Client: The target is the middle component of a three-component ABC system from Enterobacter, and the design is a 65-residue minibinder.

Target sequence: MTTAIEHLSTLYYSPIIHERGFLEFYTSLIPRKNDILLSYLVLPLYFNSTTNIFFRNAKNTSSIITFLNKRERLIGLENNLAQFKTLTNRCMQRLFDEGYISIDSSMSICVNEKSNVSNDRKFFSNLAKILSQNEVDVTYRLLGVKKI

Starting binder sequence: MSAQRFLFDFLEQAQDFDLAMLVVEVFFEVSLKAEEGDDGDDEDLAEAVEEAMEEYRESEDDDDD

Predicted structure:
């Protein structure tokens, strides 16, 4: 049974807290074509404690390949992407509507106003740096994610 | 009304990564053309994305046989 605590946390803190996390992620990401689609990976990896710990503790030598050294990190990932898709779309849409991000002619996200505070900056920054190592379609192929 | 709202509405409907990538690519291809010429009939953009998604879904149905 998904706990009421998990649902209350998502409902109570989601729009403001997650928006700052997405801003930190895209601030640290090296821009690339179609990188708006990387947004769908952010919340599933953040709210899974095992993958959250991996990215918070990641080193400059860490990569998707390092992540895949433990295949159990992929368990449930695709279903969690679907579970967080609507929330991710809402957060990203808000960031666009308020002008914090835009998309340039290279089909990549540009951050116009950076967040001043993030409680989990290390997770979002390290995730962005690791995802910057591959093109978006290569990242999804390596993770084995087809459904979102 | 921002064109980006149509993007997220279509992304919500895209159930797989390949379809989502098509949505993004069509959206920005049409948006770039609008910047070069006529500025912005959001209905033309939404129609282009909708047509591309329908074509994708029709080809997928044919492959399922």
């Amino acid at each position: 049974m998904t706990t009421a605590i998990e649902h209350l946390s998502t409902l109570y803190y989601s729009p403001i807290i997650h928006e700052r996390g997405f801003l930190e992620f895209y601030t640290s990401l090296i821009p690339r074509k179609n990188d708006i689609l990387l947004s769908y990976l952010v919340l599933p990896l953040y709210f899974n404690s095992t993958t959250n710990i991996f990215f918070r503790n990641a080193k400059n030598t860490s990569s998707i390949i390092t992540f895949l050294n433990k295949r159990e990190r992929l368990i449930g990932l695709e279903n969690n992407l679907a579970q967080f898709k609507t929330l991710t779309n809402r957060c990203m849409q808000r960031l666009f509507d308020e002008g914090y991000i835009s998309i340039d002619s290279s089909m990549s996200i540009c951050v116009n106003e950076k967040s001043n505070v993030s409680n989990d900056r290390k997770f979002f920054s390290n995730l962005a740096k690791i995802l910057s190592q591959n093109e978006v379609d290569v990242t999804y192929r390596l993770l084995g994610v087809k459904k979102i | 009304m921002s064109a980006q709202r149509f993007l997220f509405d279509f992304l919500e409907q895209a159930q797989d990564f390949d379809l989502a990538m098509l949505v993004v690519e069509v959206f920005f291809e049409v948006s770039l053309k609008a910047e070069e010429g006529d500025d912005g009939d959001d209905e033309d953009l939404a129609e282009a994305v909708e047509e591309a998604m329908e074509e994708y879904r029709e080809s997928e149905d044919d492959d399922d046989d």

How does the binder sit?

Consultant: The structures are computed models of the complex, and every binding outcome is a prediction from them, not a measurement. In the binder's first helix, Phe8 nestles among target Ile36, Asn89, Met92, Gln93 and Phe96, while Glu12 hydrogen-bonds to target Thr86 and Asn89. Binder Gln15 and Phe17 pair their backbones with those of target Ile148 and Lys146. The second helix runs past target Leu37 and Ile36, bringing binder Phe28 against target Ile103 and Met107.

Client: Up, down or flat: how does the variant with F8Y and L11F affect binding?

Consultant: Far down, in the prediction. The binder has no reliable placement, so neither the packing of its Phe8 nor the backbone bond from its Leu11 to target Lys85 can be traced. An added hydroxyl in a snug site or a bulkier neighbor could spoil the fit, but the two are not separated.

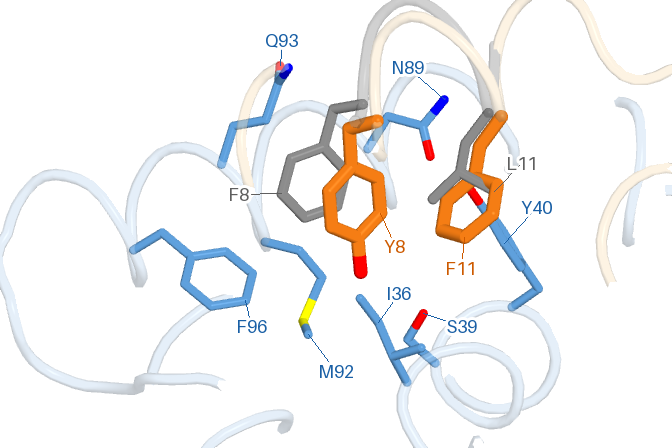
Binder changes F8Y and L11F, with old side chains in gray, new ones in orange, and target residues including Ile36, Tyr40, Met92 and Phe96 in blue. Only one of the repeated predictions is pictured each time, with dashes for its possible hydrogen bonds; a bond that most other predictions lack is treated as absent in the text.

Client: Is Q15D with E29W an improvement?

Consultant: No, predicted binding is neither better nor worse. In the binder's loop, Asp15 keeps the bond to target Ile148, which uses only backbone atoms. Binder Trp29, like the glutamate before it, finds no lasting partner. Nearby, binder Glu25 gains a salt bridge to target Lys33, while Val24 leaves target Ile36.

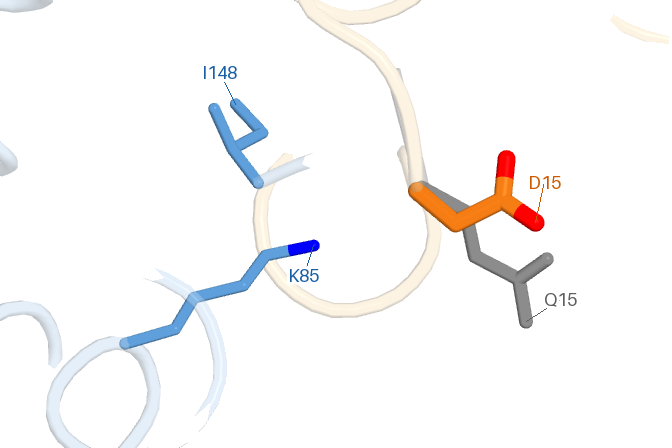
Binder change Q15D beside target Lys85 and Ile148.

Client: Does S31R reduce binding?

Consultant: No, modeled binding holds. Neither serine nor arginine at this spot in the binder's second helix steadily touches the target, so the new charge has no apparent partner.

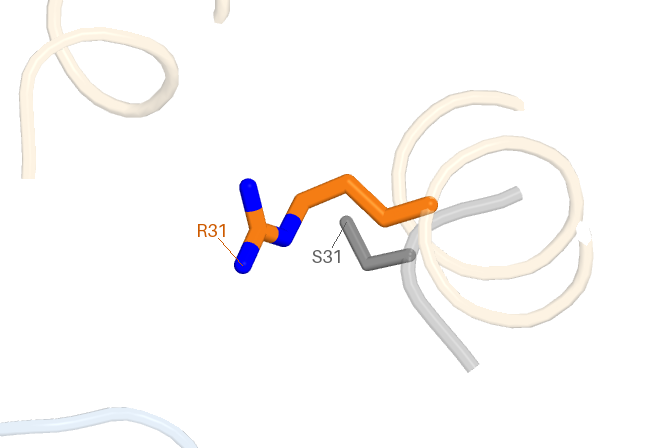
Binder change S31R, with no target residue near enough to draw.

Client: How do you rate L7M, E12D, D16E and E29R together?

Consultant: Most likely neutral, by prediction. Binder Asp12 gives up target Thr86 but keeps Asn89 and forms a salt bridge with Arg90, plausibly an even trade. Binder positions 7 and 16 still only graze the target, 29 stays free, and Leu11 loses its backbone bond to target Lys85.

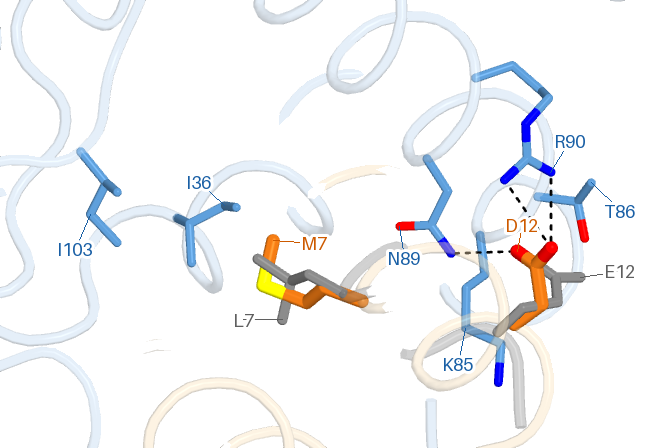
Binder changes E12D and L7M with target Ile36, Thr86, Asn89, Arg90 and Ile103.

Client: Weaker or stronger with E12A and Q15M?

Consultant: Predicted weaker, and the binder's placement becomes uncertain. Alanine cannot make the side-chain hydrogen bonds that binder Glu12 offers target Thr86 and Asn89. That is a plausible cause, though the methionine in the binder's loop may contribute.

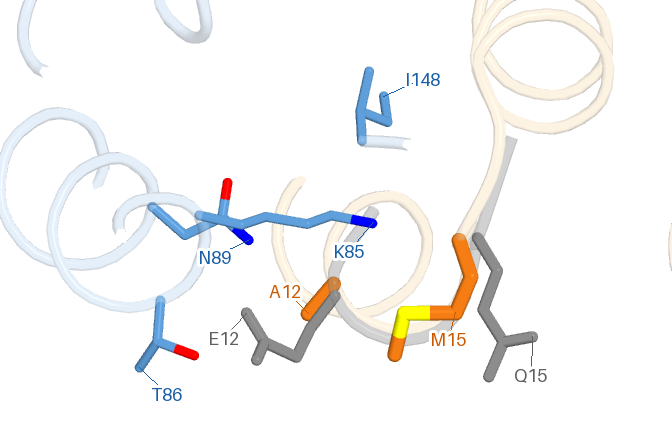
Binder changes Q15M and E12A with target Lys85, Thr86, Asn89 and Ile148.

Client: Is Q4I with Q15E bad news for binding?

Consultant: No, the prediction is good news, and this becomes the best design so far. Binder Ile4 rests on target Phe96 as the glutamine does, and a hydrophobic side chain may suit that ring better. Binder Glu15 keeps the backbone bond to target Ile148, and Glu25 now leans on target Met107. Both changes carry forward, and neither can take sole credit.

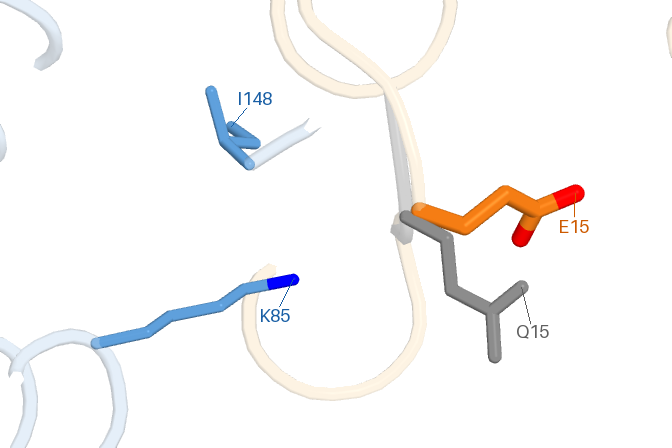
Binder change Q15E beside target Lys85 and Ile148.

Client: Does binding go up, down or stay flat with E12M and F28W?

Consultant: Down, as modeled. Binder Met12 touches target Lys85 and Thr86 but loses the hydrogen bonds to Thr86 and Asn89. Binder Trp28 bonds to the backbone of target Ser105 while leaving Ile103 and Asp104, and the second helix's contacts shift. Along with the E12A variant, this suggests binder position 12 needs a polar tip, though neither variant isolates it.

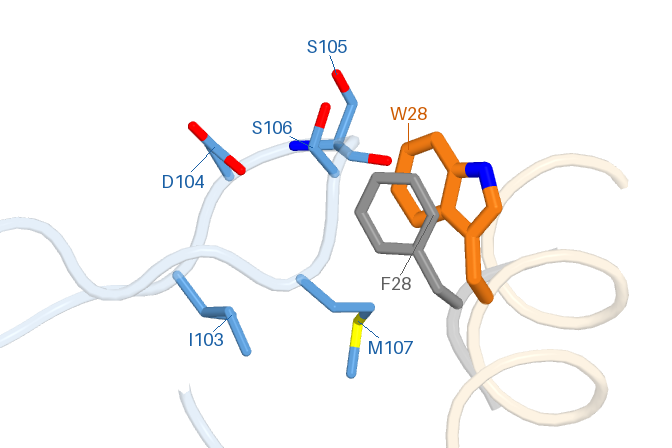
Binder change F28W beside the target stretch from Ile103 to Met107.

Client: Does E12D alone improve binding?

Consultant: No, it is predicted to be about equal. The shorter acid again exchanges target Thr86 for a salt bridge with Arg90, keeping its bonds to Asn89 and Lys85. Either acid seems to suit this polar patch.

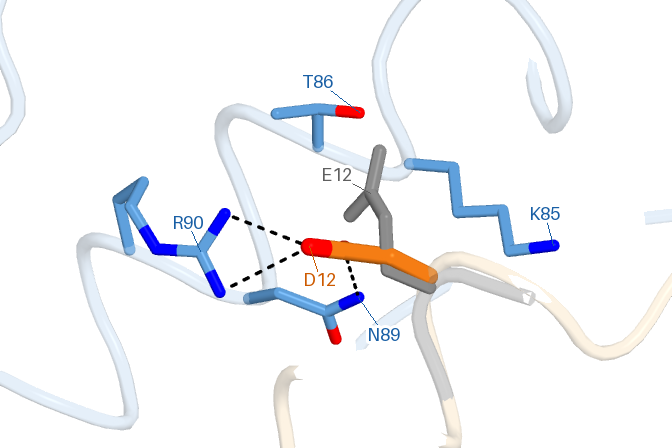
Binder change E12D with target Lys85, Thr86, Asn89 and Arg90.

Client: Does S31R reduce binding now that Q4I and Q15E are in place?

Consultant: No, binding is expected to hold. Binder position 31 still makes no lasting contact with either side chain.

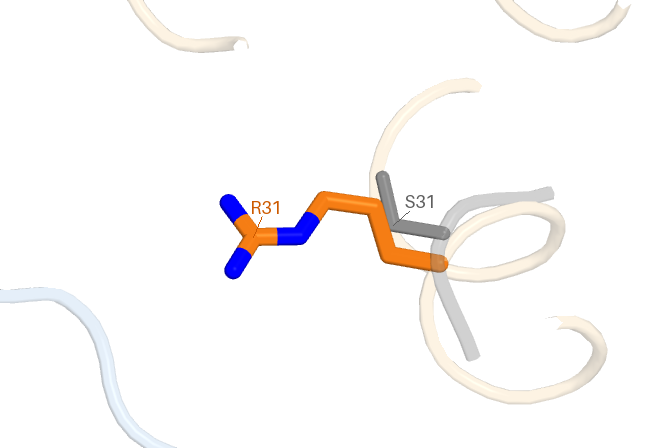
Binder change S31R, with no target residue in drawing range.

Client: Rate E12D and S31R as a pair.

Consultant: Probably neutral, the prediction says. Binder Asp12 makes the same exchange of target Thr86 for Arg90, and binder Arg31 merely brushes target Ile103. Combining them reveals no hidden benefit.

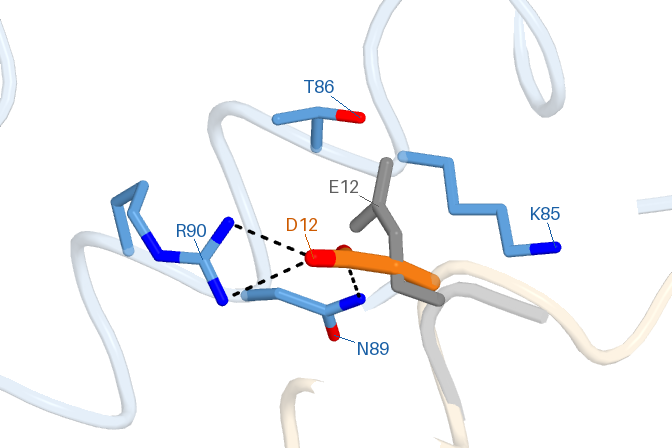
Binder change E12D facing target Lys85, Thr86, Asn89 and Arg90.

Client: Is the binder weaker or stronger with F28A?

Consultant: Neither, as computed. Removing the ring loses target Ile103, Asp104 and Ser105, leaving only Met107. Binder Leu7 and Val24 also settle against that methionine, which may compensate. A side chain can touch a broad surface and still be dispensable.

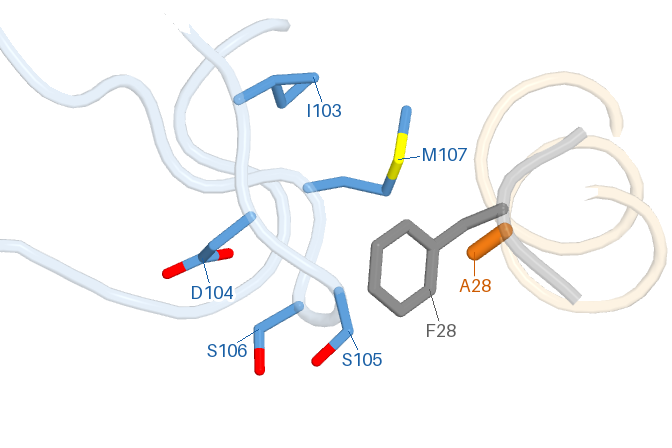
Binder change F28A with target Ile103, Asp104, Ser105 and Met107.

Client: Is E25D bad news?

Consultant: Neither good nor bad for predicted binding. In the binder's second helix, the shorter acid preserves both the hydrogen bond to target Asn34 and the contact with Met107. The best design so far still carries only Q4I and Q15E.

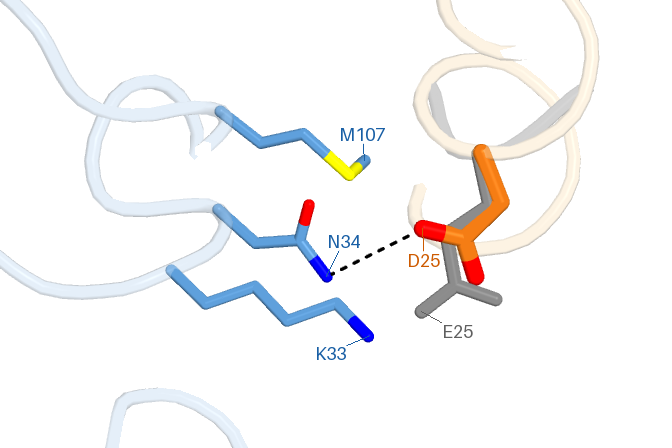
Binder change E25D with target Lys33, Asn34 and Met107.

Client: Is the variant with E12D, F17I, V30A and G37D an improvement?

Consultant: Yes, a predicted improvement, and all four changes carry forward. At the start of the binder's second helix, Ile17 keeps target Leu37, Tyr140 and the backbone bond to Lys146, while exchanging Val136 and Asp137 for Ile148. Binder Asp16 now lies against target Lys146, binder Asp18 forms a salt bridge with it, and binder Arg5 meets target Gln93.

Binder Asp12 pairs with target Arg90, and binder positions 30 and 37 stay out of contact. The smaller isoleucine may seat the neighboring loop better, but it is not tested alone.

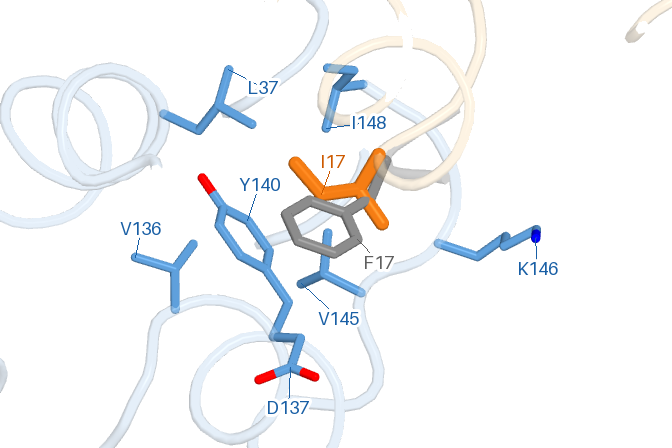
Binder change F17I among target Leu37, Val136, Asp137, Tyr140, Lys146 and Ile148.

Client: Up, down or flat for R5N, L11M, Q13T and A14L?

Consultant: Sharply down, by prediction. Binder Met11 reaches target Tyr40 but loses the backbone bond to Lys85. Binder Asn5 hydrogen-bonds to target Gln93, while binder Thr13 and Leu14 relate to target Lys85 as before. Meanwhile binder Ile17 leaves target Leu37, and binder Asp16 and Asp18 let go of target Lys146. Perhaps the new side chains at 11 and 14 displace the loop, though no single change can be blamed.

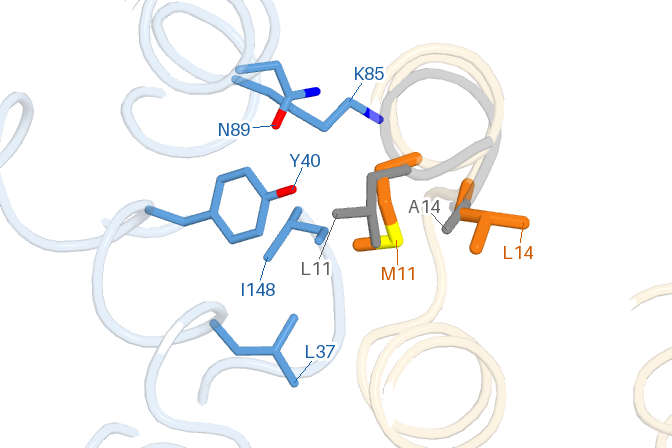
Binder changes L11M and A14L with target Leu37, Tyr40, Lys85 and Ile148.

Client: Does E25L improve binding?

Consultant: No, modeled binding is about the same. Binder Leu25 keeps the contact with target Met107 but cannot hydrogen-bond to Asn34, which suggests that bond is not essential.

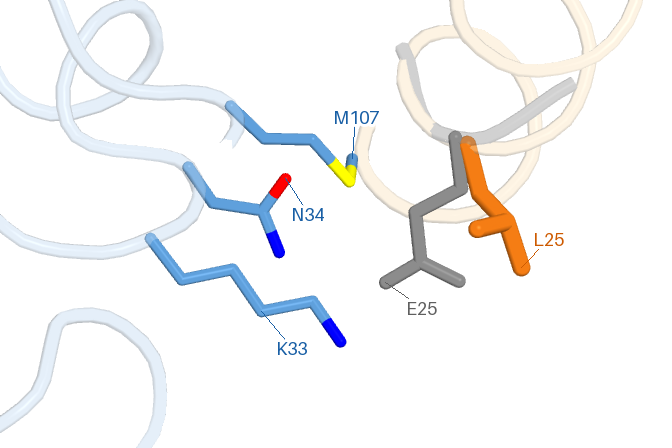
Binder change E25L with target Lys33, Asn34 and Met107.

Client: Does L7Y reduce binding?

Consultant: Yes, it is predicted to. In the binder's first helix, Leu7 only skims target Ile36 and Ile103, whereas tyrosine presses on both. Yet binder Arg5 loses target Gln93, and binder Asp18 loses its salt bridge to target Lys146. The larger ring may act as a wedge, gaining local contact at the expense of the overall fit.

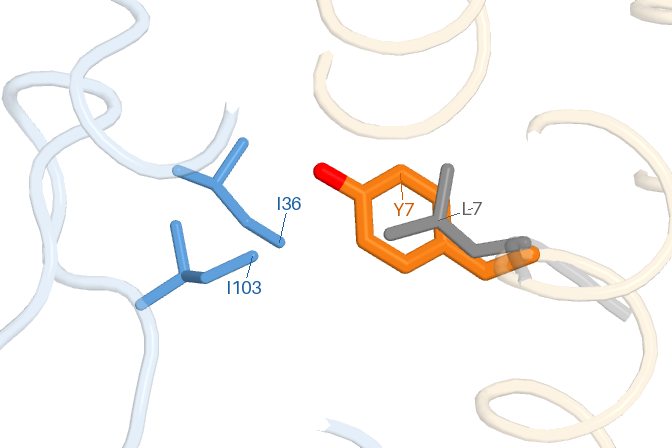
Binder change L7Y with target Ile36 and Ile103.

Client: How would you rate M1S?

Consultant: Most likely beneficial, according to the prediction, so it joins the best design so far. Neither residue at the binder's N-terminus holds a contact, and binder Arg5 slips off target Gln93. The contacts do not explain this gain.

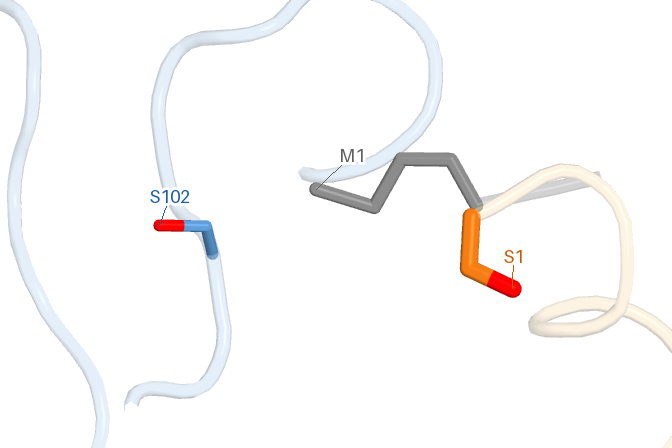
Binder change M1S near target Ser102.

Client: Weaker or stronger with S31R and D41T?

Consultant: Neither, in the model. Binder position 31 in the second helix and position 41 in a loop have no stable contact with the target before or after.

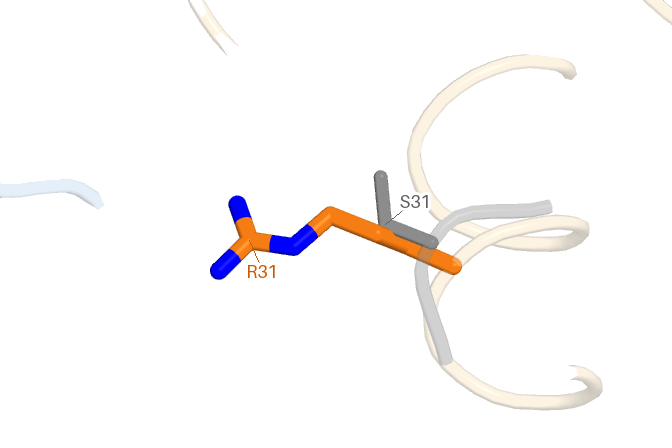
Binder change S31R, with no target residue close enough to show.

Client: Are R5N and Q13W bad news for binding?

Consultant: Yes, predicted binding falls. Binder Asn5 touches and hydrogen-bonds to target Gln93, which the arginine only grazes, and binder Trp13 hardly meets target Lys85, much like the glutamine. These contacts do not account for the loss. Asparagine might destabilize the first helix, or tryptophan might be left unfavorably exposed.

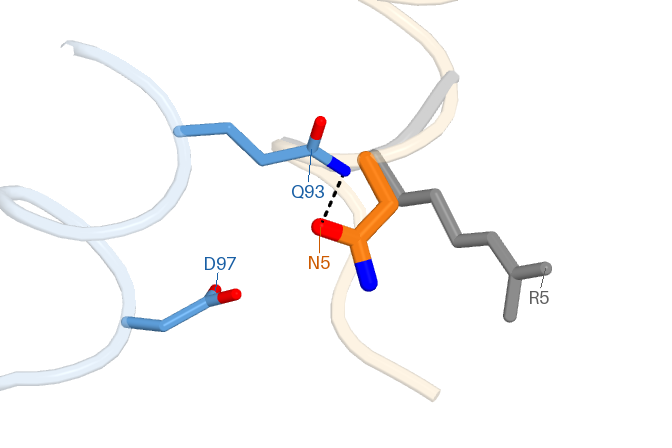
Binder change R5N with target Gln93 and Asp97.

Client: Which design is best overall?

Consultant: The one carrying M1S, Q4I, E12D, Q15E, F17I, V30A and G37D. It is predicted to bind far better than the start, with a confidently modeled interface.

Final binder sequence: SSAIRFLFDFLDQAEDIDLAMLVVEVFFEASLKAEEDDDGDDEDLAEAVEEAMEEYRESEDDDDD

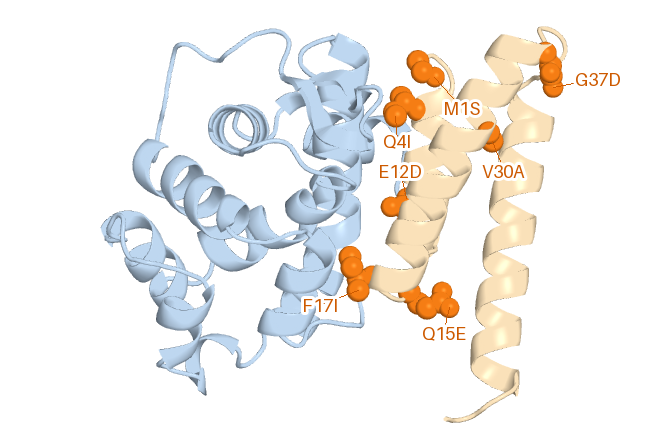
The whole final complex, with the target in pale blue, the binder in pale orange, and side chains that differ from the start as orange spheres.

Client: What does this target want from a binder?

Consultant: The predictions favor hydrophobic packing beside a polar anchor. On the binder's first helix, that means Phe8 against target Ile36, Met92 and Phe96, with Ile4 also on Phe96. At binder position 12 they favor either acid, bonding to target Asn89 and to Thr86 or Arg90.

Around the binder's loop, they favor preserving the backbone bonds to target Lys85, Lys146 and Ile148. Along its second helix, the favored design puts hydrophobic Ile17, Ala20, Met21 and Val24 around target Leu37, with Ile17 also reaching target Tyr140. Binder positions 25 and 28, by target Met107, are more forgiving, and arginine at 31 adds no predicted benefit.

The predictions disfavor tyrosine at binder position 7. With less certainty, because the changes come in groups, they also argue against removing the acid at 12, replacing Phe8 or Leu11, and putting asparagine at 5. They favor keeping both helices and the loop seated together over gaining an extra contact at one spot.